User: How does a small helical protein hold on to a loop-rich surface where oily side chains lie among charged ones? The target is the flagellar assembly factor FliW from unclassified Eubacteriales, and the binder has 74 residues.

Target: MFIKTKDFKNVEINENDIIKFPQGIYGYEDVKNYVVLNNPDNQWMMHLQSVEDENPRFILLDPFMFIENYLPVLPEGTLELLQAKKHDEINILVVAVIPASVKDITINLKSPVIINFEKKIAAQIILENRDYSVRTRLFPAEKGISERVV

Starting binder: LPSEETREFVREVVKLINRTVKYMRENGIKMKNEEEIEEVVKEIKELLDTRDDLTESEKNMLLDMYRYKLSQLN

This is the structural model for those sequences.
């Protein structure tokens, strides 16, 4: 099937690659169907594209590649929600905002997007275990700021 | 997602960069100009260039992060 995308114009996708968000994503709760599109120029930035329209489109990245001490504790019942038996069946990803300058990249550490790629089901989960921010610099400024200060 | 091997390599490069910048800050090492920054960055660039599983955009993301962190030592 063909879909409209924000970044790649019309793309042919396989219906079996559609990932369901039964609860949607905050701000877009009515949008349930997404596909992950690969950017050949940068595979660290996954494009989570709505199937129904070119918007919304989110950029996801793997926070564990860049953040040494990210320690998300998933709420009880998260594995069941994602039809997973073990944590290695899910991927914890974060929404990123990517402006022109790398220093200004921010990520949402408070509300990760958790995907079971095998079962094609996902959810955005609000963490409560720490003072994580929805707008954390991927590469923080270091002037007089100690570790663990947002 | 990149392979687990690629992700592990990138994670280790990010750790190396952060440890190096922390060491420089703790020892009062500062960058006076862009040429000094590029000499320091060159070692990471050479390390990244040993890989065939990274794109130029991916490499530049890490190098620009390193340049930024070095510039903040001043």
């Amino acid at each position: 099937m063909f879909i409209k995308t924000k970044d790649f114009k019309n793309v042919e996708i396989n219906e079996n690659d559609i990932i369901k968000f039964p609860q949607g994503i905050y701000g877009y709760e009515d949008v349930k169907n997404y596909v992950v599109l690969n950017n050949p120029d940068n595979q660290w930035m996954m494009h989570l594209q709505s199937v129904e329209d070119e918007n919304p489109r989110f950029i996801l990245l793997d926070p564990f590649m860049f953040i040494e001490n990210y320690l998300p504790v998933l709420p009880e019942g998260t594995l069941e929600l994602l039809q997973a038996k073990k944590h290695d069946e899910i991927n914890i990803l974060v929404v990123a905002v990517i402006p022109a300058s790398v220093k200004d990249i921010t990520i949402n550490l408070k509300s990760p997007v958790i995907i079971n790629f095998e079962k094609k089901i996902a959810a955005q989960i609000i963490l409560e275990n720490r003072d994580y921010s929805v707008r954390t610099r991927l590469f923080p400024a270091e002037k007089g700021i100690s570790e663990r200060v947002v | 997602l990149p392979s687990e091997e690629t992700r592990e390599f990138v994670r280790e490069v990010v750790k190396l960069i952060n440890r190096t910048v922390k060491y420089m800050r703790e020892n009062g090492i500062k960058m006076k100009n862009e040429e000094e920054i590029e000499e320091v960055v060159k070692e990471i660039k050479e390390l990244l260039d040993t890989r065939d599983d990274l794109t130029e955009s991916e490499k530049n993301m890490l190098l620009d992060m390193y340049r930024y962190k070095l510039s903040q030592l001043n």

Reply: It has to cover the oily groups while giving nearby charges and backbone atoms suitable partners, or leaving them in water. Every structure and every shift in binding described here comes from computation, with no measurement to confirm it.

User: What does N74S do to the binder?

Reply: It is expected to leave affinity about the same. Neither asparagine nor serine keeps a steady hold on FliW from this last position in the chain, so the starting sequence remains the working design.

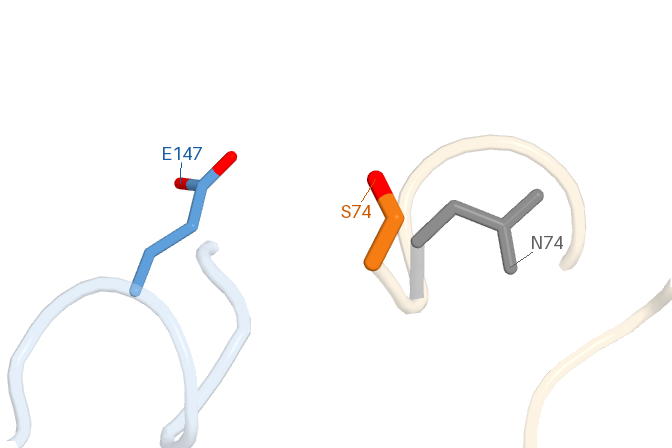
N74S near target Glu147, with the old side chain in gray, the new one in orange and target residues in blue. The close-ups each come from a single predicted structure, whose polar contacts are dashed; only those that persist from model to model count as bonds in the text.

User: What about K15E, in helix 1?

Reply: This is expected to reduce affinity, and is not kept. Lys15 lies against the target's Glu68, and glutamate puts a second negative charge there, which probably repels it. Binder Val21 gains contact with target Glu142, but binder Ser57 loses its hydrogen bond to target Asn42.

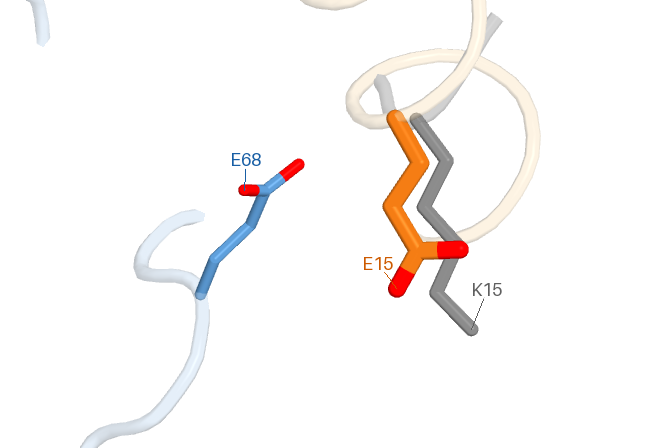
K15E beside target Glu68.

User: And R25F, farther along that helix?

Reply: R25F is expected to enhance affinity, and this mutant becomes the working design. Arg25 forms a salt bridge with target Glu142, whereas phenylalanine simply rests against that residue. An exposed ion pair may be worth little once water is displaced, while a ring offers broad nonpolar contact. Binder Gln72 also reaches target Ala141, though the Ser57 hydrogen bond disappears.

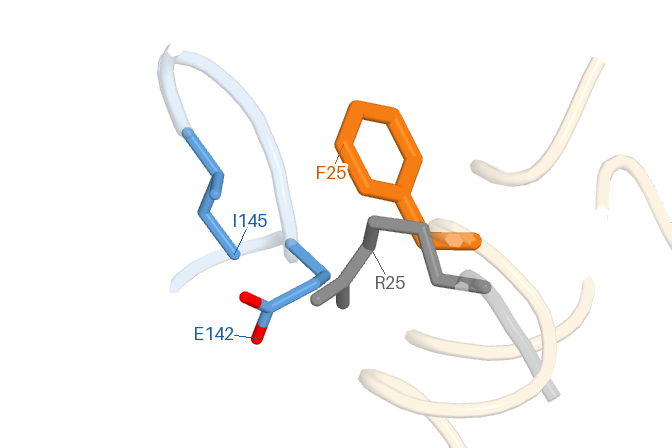
R25F with target Glu142 and Ile145.

User: How does R11E fare?

Reply: It is expected to reduce affinity sharply, and is dropped. Arg11 only grazes the target's Phe64 and Met65 in the working design, although it hydrogen-bonds to the Phe64 backbone in the starting one. The mutant cannot be placed reliably, so the cause is uncertain, but glutamate cannot donate a hydrogen bond to a backbone carbonyl.

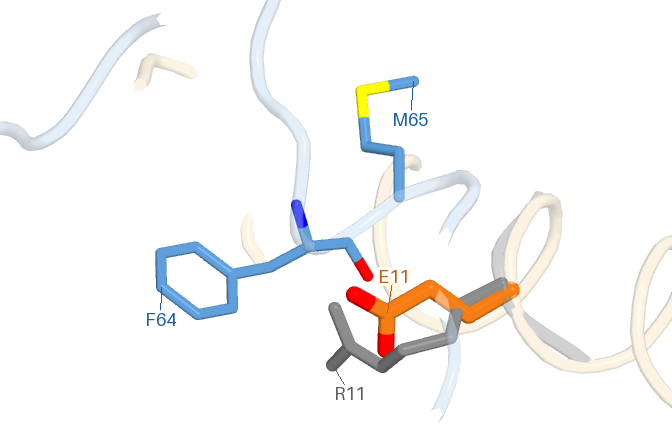
R11E laid onto the earlier pose, with target Phe64 and Met65.

User: What if K22G and Y68L come together?

Reply: The pair is expected to reduce affinity, so neither stays. Glycine gives up most of Lys22's contact with target Glu142 and may loosen helix 1. In helix 3, leucine keeps Tyr68's contact with target Lys103 but misses Ala141, and binder Asp64 leaves target Val102. Either change could be responsible.

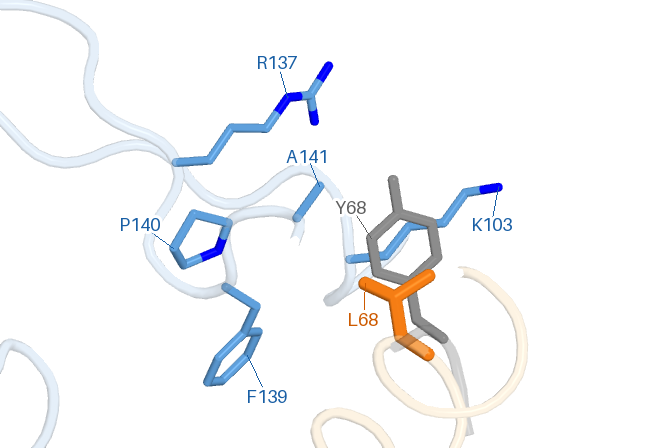
Y68L with target Lys103, Arg137, Phe139, Pro140 and Ala141.

User: What does K15D do?

Reply: Aspartate is also expected to reduce affinity, and is set aside. It lacks lysine's steady contact with target Glu68, and binder Gln72 slips off target Ala141. Both acids tried here suggest that negative charge suits this neighborhood poorly.

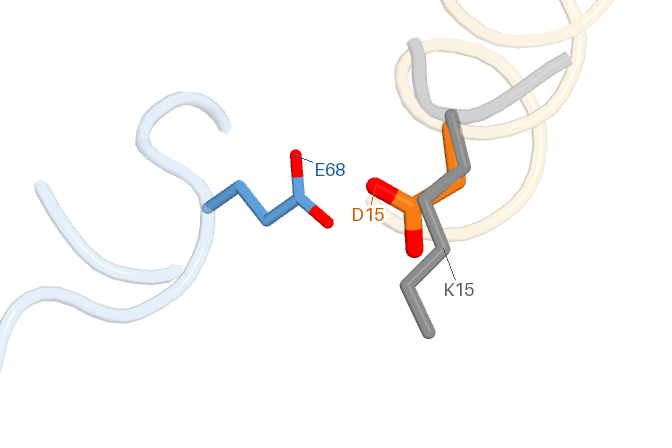
K15D near target Glu68.

User: How about V10F with L54T?

Reply: They are expected to reduce affinity greatly, and are discarded. Val10 in helix 1 touches the target's Trp44 and Met65, and Leu54, in a loop, also meets Trp44. No dependable pose emerges for the mutant. Phenylalanine may crowd the site, or threonine may cover the tryptophan too poorly.

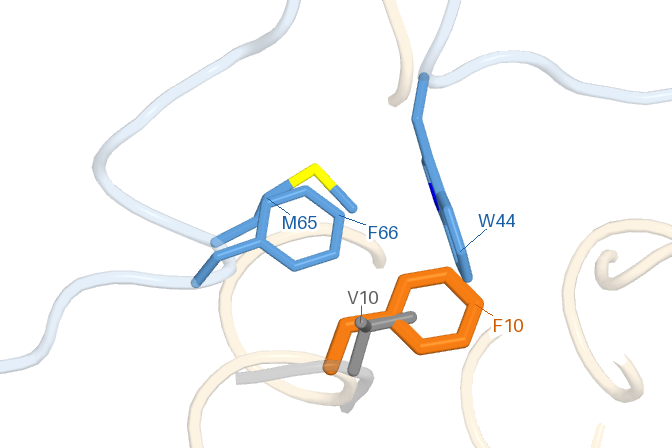
V10F with target Trp44, Met65 and Phe66.

User: And L1F with L62K?

Reply: This mutant is expected to reduce affinity steeply and goes no further. Leu1, at the chain's start, sits on target Met46, while Leu62 in helix 3 sits on target Trp44. The new arrangement is unresolved. Burying lysine's charge at an oily contact is a plausible cost, but the added ring could matter too.

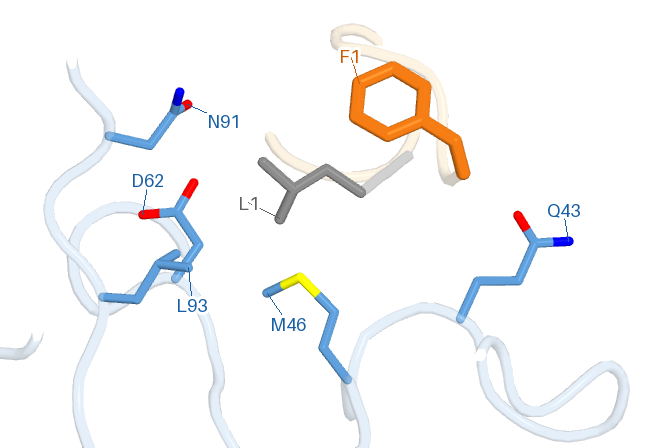
L1F laid onto the earlier pose, with target Gln43, Met46, Asp62, Asn91 and Leu93.

User: What happens with R7H, in helix 1?

Reply: It is expected to reduce affinity substantially, so arginine stays. Both residues touch target Met65, but Arg7's salt bridge with target Asp62 becomes a hydrogen bond. Histidine is shorter and mostly neutral, which suggests that charge and reach matter here. Elsewhere, binder Ser57 meets target Asp41, and binder Asp64 loses target Val102.

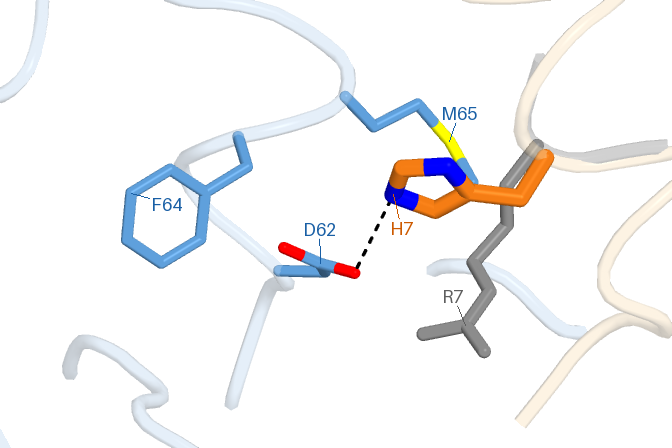
R7H with target Asp62, Phe64 and Met65.

User: What of E58M, in helix 3?

Reply: Methionine is expected to reduce affinity heavily, and is rejected. Glu58 lies against the target's Asn42 and Trp44 and hydrogen-bonds to the Gln43 backbone. Methionine touches Gln43, Trp44 and Met65 without that bond. Binder Asp53 and Thr55 form new bonds to Gln43, but Pro2 and Val10 lose target Trp44, and Met61 loses target Met45. Glutamate may keep this whole patch aligned.

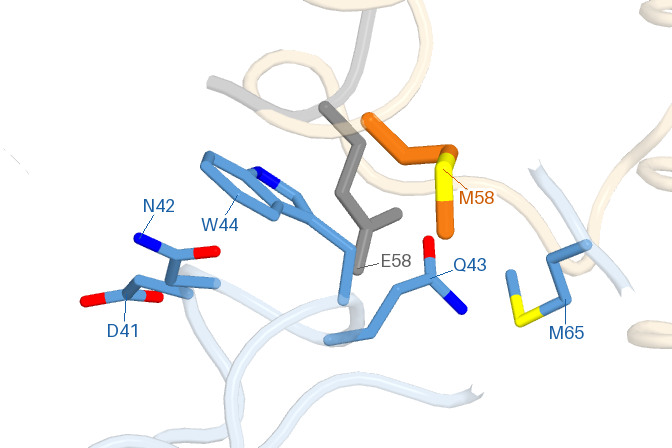
E58M with target Asp41, Asn42, Gln43, Trp44 and Met65.

User: How do K15I and Q72L fare together?

Reply: They are expected to enhance affinity, and both enter the working design. Isoleucine keeps Lys15's contact with target Glu68. Near the end of helix 3, Gln72 touches target Ala141 and hydrogen-bonds to Lys143, whereas leucine settles against Ile145 and Glu147. Binder Tyr68 trades Ala141 for a hydrogen bond to Glu147, and binder Lys69 forms a salt bridge with Glu142 as Phe25 leaves it. The target's tail may fit better this way, but neither change can take sole credit.

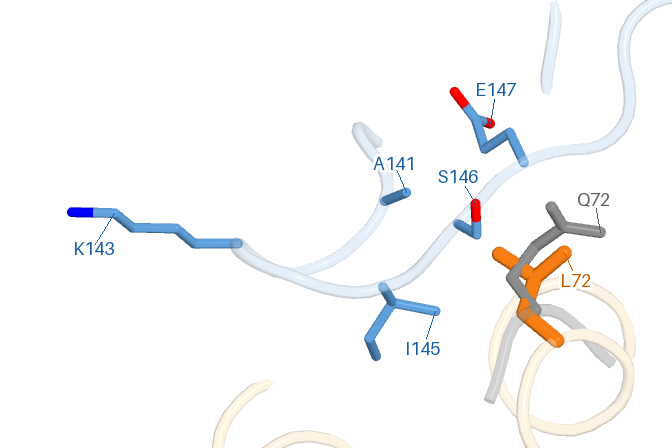
Q72L with target Ala141, Lys143, Ile145, Ser146 and Glu147.

User: What does N74S do in this setting?

Reply: Again, affinity is expected to hold roughly steady. Asn74 just brushes target Arg148 and serine has no lasting partner, so little is at stake. The working design stands.

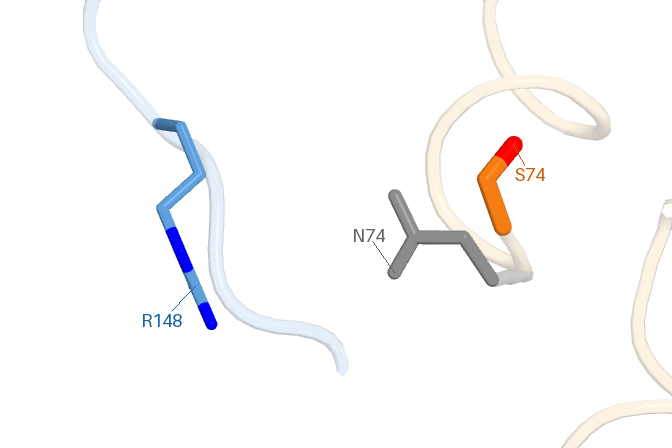
N74S near target Arg148.

User: And E46K, in helix 2?

Reply: No appreciable shift in affinity is expected, and it is not adopted. Neither residue engages FliW, which probably explains why reversing the charge matters so little.

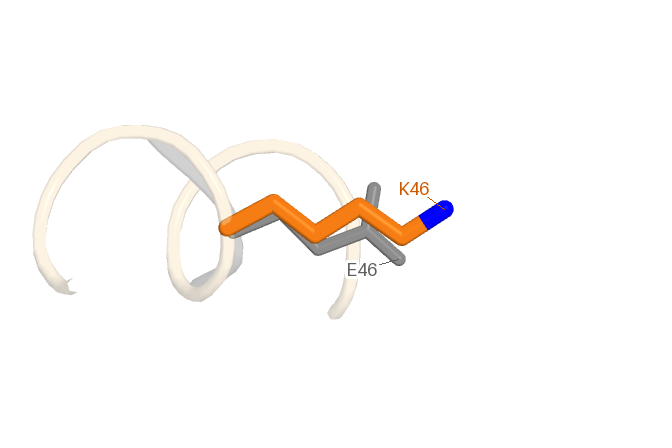
E46K, with no target residue close enough to be drawn.

User: What about S57G with E58Q?

Reply: The combination is expected to reduce affinity drastically, and is left behind. Ser57 only skims the target's Asp41 and Asn42, while Glu58 supplies the bond to the Gln43 backbone. The mutant has no trustworthy pose. Glycine could fray the start of helix 3, or the missing charge could be the problem.

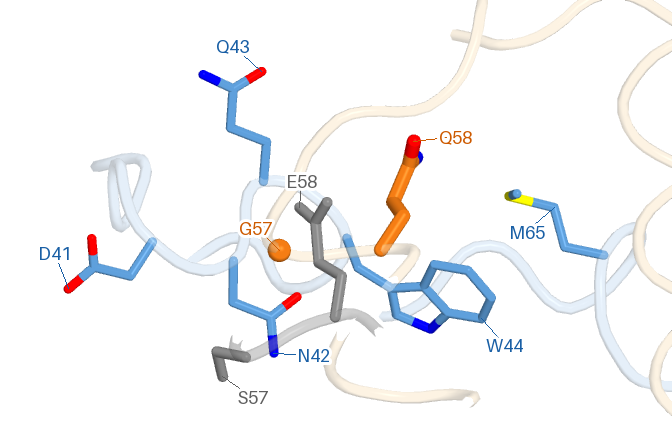
S57G and E58Q with target Asp41, Asn42, Gln43, Trp44 and Met65.

User: And E58Q alone?

Reply: By itself it is still expected to reduce affinity greatly, so Glu58 remains. Its position on the target is again uncertain. Glutamine has nearly glutamate's shape, which points to the carboxylate, a stronger acceptor for a backbone NH, as the important feature.

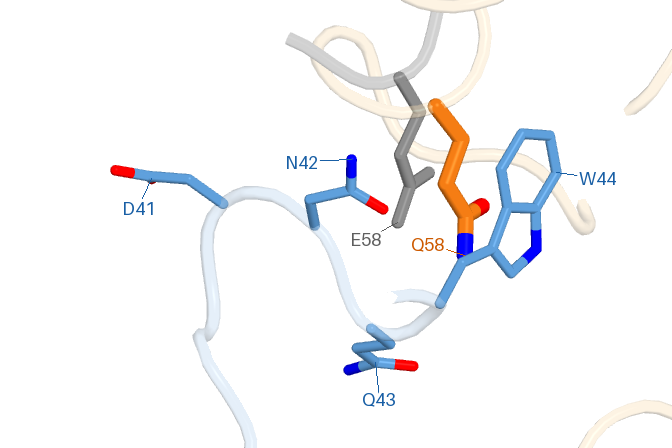
E58Q with target Asp41, Asn42, Gln43 and Trp44.

User: What does M65A do in the binder's helix 3?

Reply: It is expected to enhance affinity, and joins the working design. Alanine touches target Phe139 just as methionine does, and binder Leu62 now reaches that ring too. The smaller side chain may let the ring nestle closer, and alanine also suits a helix.

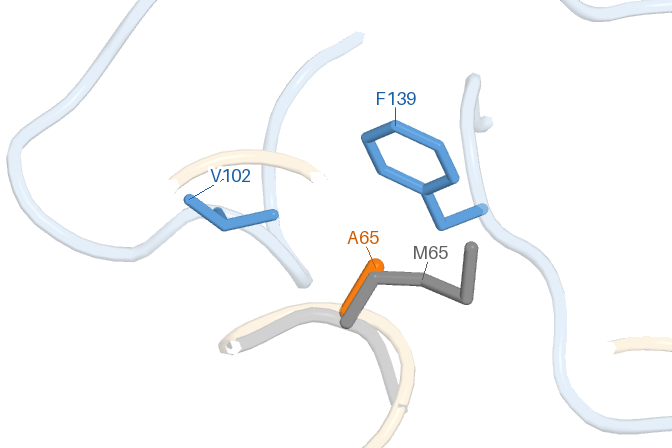
M65A with target Val102 and Phe139.

User: How about E58Q with L72M?

Reply: This pairing is expected to reduce affinity markedly, and is not retained. Gln58 still meets the target's Asn42 and Trp44 but lacks the Gln43 backbone bond. Met72 keeps leucine's contacts with Ala141 and Ile145 and loses Glu147. Binder Asn18 and Val21 leave target Glu142, and binder Thr55 stops resting on Asp41. Given its effect alone, E58Q is the likelier cause.

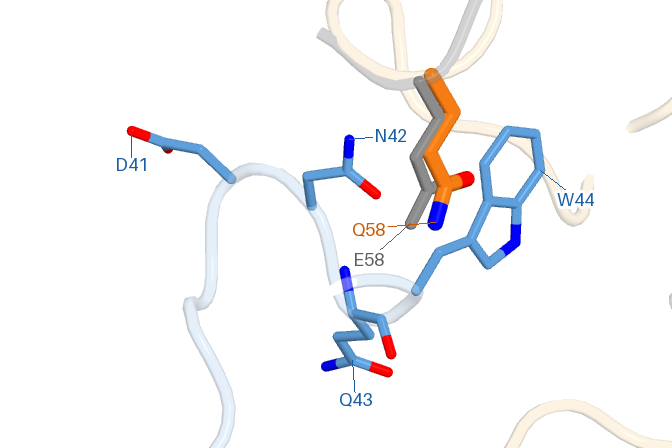
E58Q with target Asp41, Asn42, Gln43 and Trp44.

User: What about P2L, in the binder's opening loop?

Reply: Affinity is expected to be much the same, so proline stays. Leucine keeps target Trp44 and swaps Gln43 for Met65. Binder Leu1 moves from target Met46 to Phe117, and binder Asn18 loses Glu142. The exchanges seem to balance.

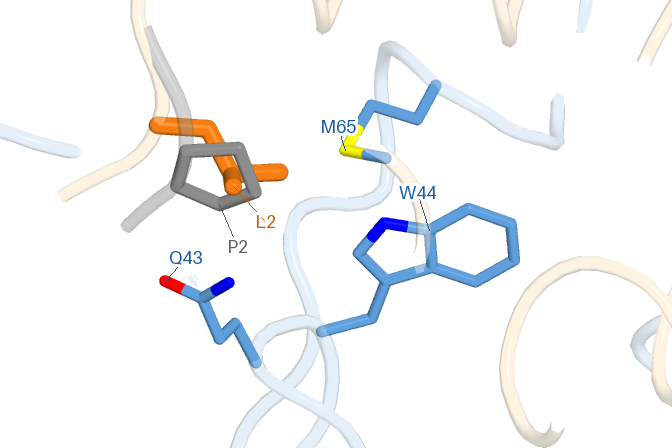
P2L with target Gln43, Trp44 and Met65.

User: And K69W with S71Q, both in helix 3?

Reply: Together they are expected to reduce affinity severely, and neither is carried forward. Lys69 lies along target Phe139, hydrogen-bonds to the Pro140 backbone and pairs with Glu142, while Ser71 has no steady partner. The mutant's placement is unreliable, but losing lysine's polar bonds is the more plausible explanation.

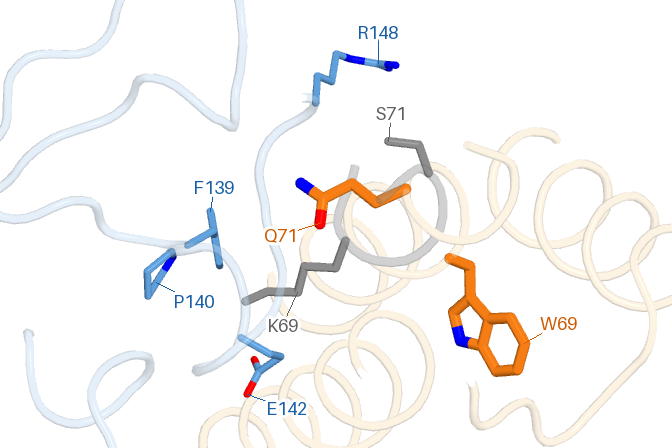
K69W and S71Q laid onto the earlier pose, with target Phe139, Pro140, Glu142 and Arg148.

User: Which design comes out best, and what does this target want?

Reply: The best carries K15I, R25F, M65A and Q72L. It has a confidently modelled interface and is expected to enhance affinity greatly over the start.

Final binder: LPSEETREFVREVVILINRTVKYMFENGIKMKNEEEIEEVVKEIKELLDTRDDLTESEKNMLLDAYRYKLSLLN

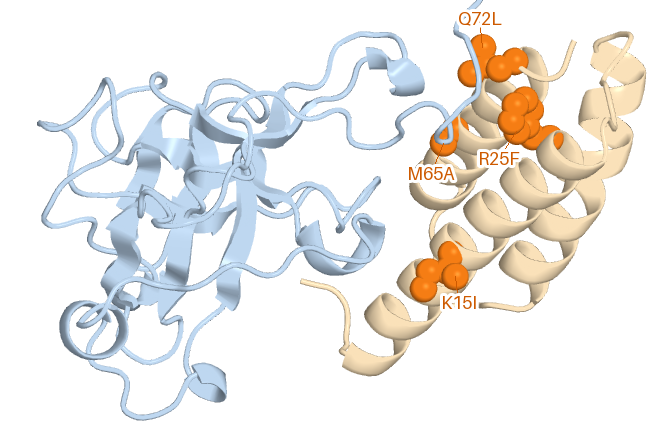
The final complex, with the target in pale blue, the binder in pale orange and side chains that differ from the start as orange spheres.

The predictions favor nonpolar cover for the target's Trp44, Phe66 and Phe139, shared among binder Val10, Val14, Leu54, Met61 and Leu62, with a small residue at binder position 65. They also favor phenylalanine at 25, which ends up against target Gly144 and Ile145, and branched nonpolar residues at 15 and 72, supported only as a pair.

Around that core, they favor precise polar partners: Arg7 for target Asp62, Arg11 for the backbone of target Phe64 and Glu68, and Glu58 for the Gln43 backbone. Binder Tyr68, bonded to target Arg137 and Glu147, and Lys69, bonded to Pro140 and Glu142, also look worth keeping, though each is only replaced alongside another change.

Binder positions 2, 46 and 74 tolerate the changes tried. The predictions disfavor acids at 11 or 15, histidine at 7 and neutral replacements for Glu58, and, less certainly, extra bulk or buried charge against target Trp44.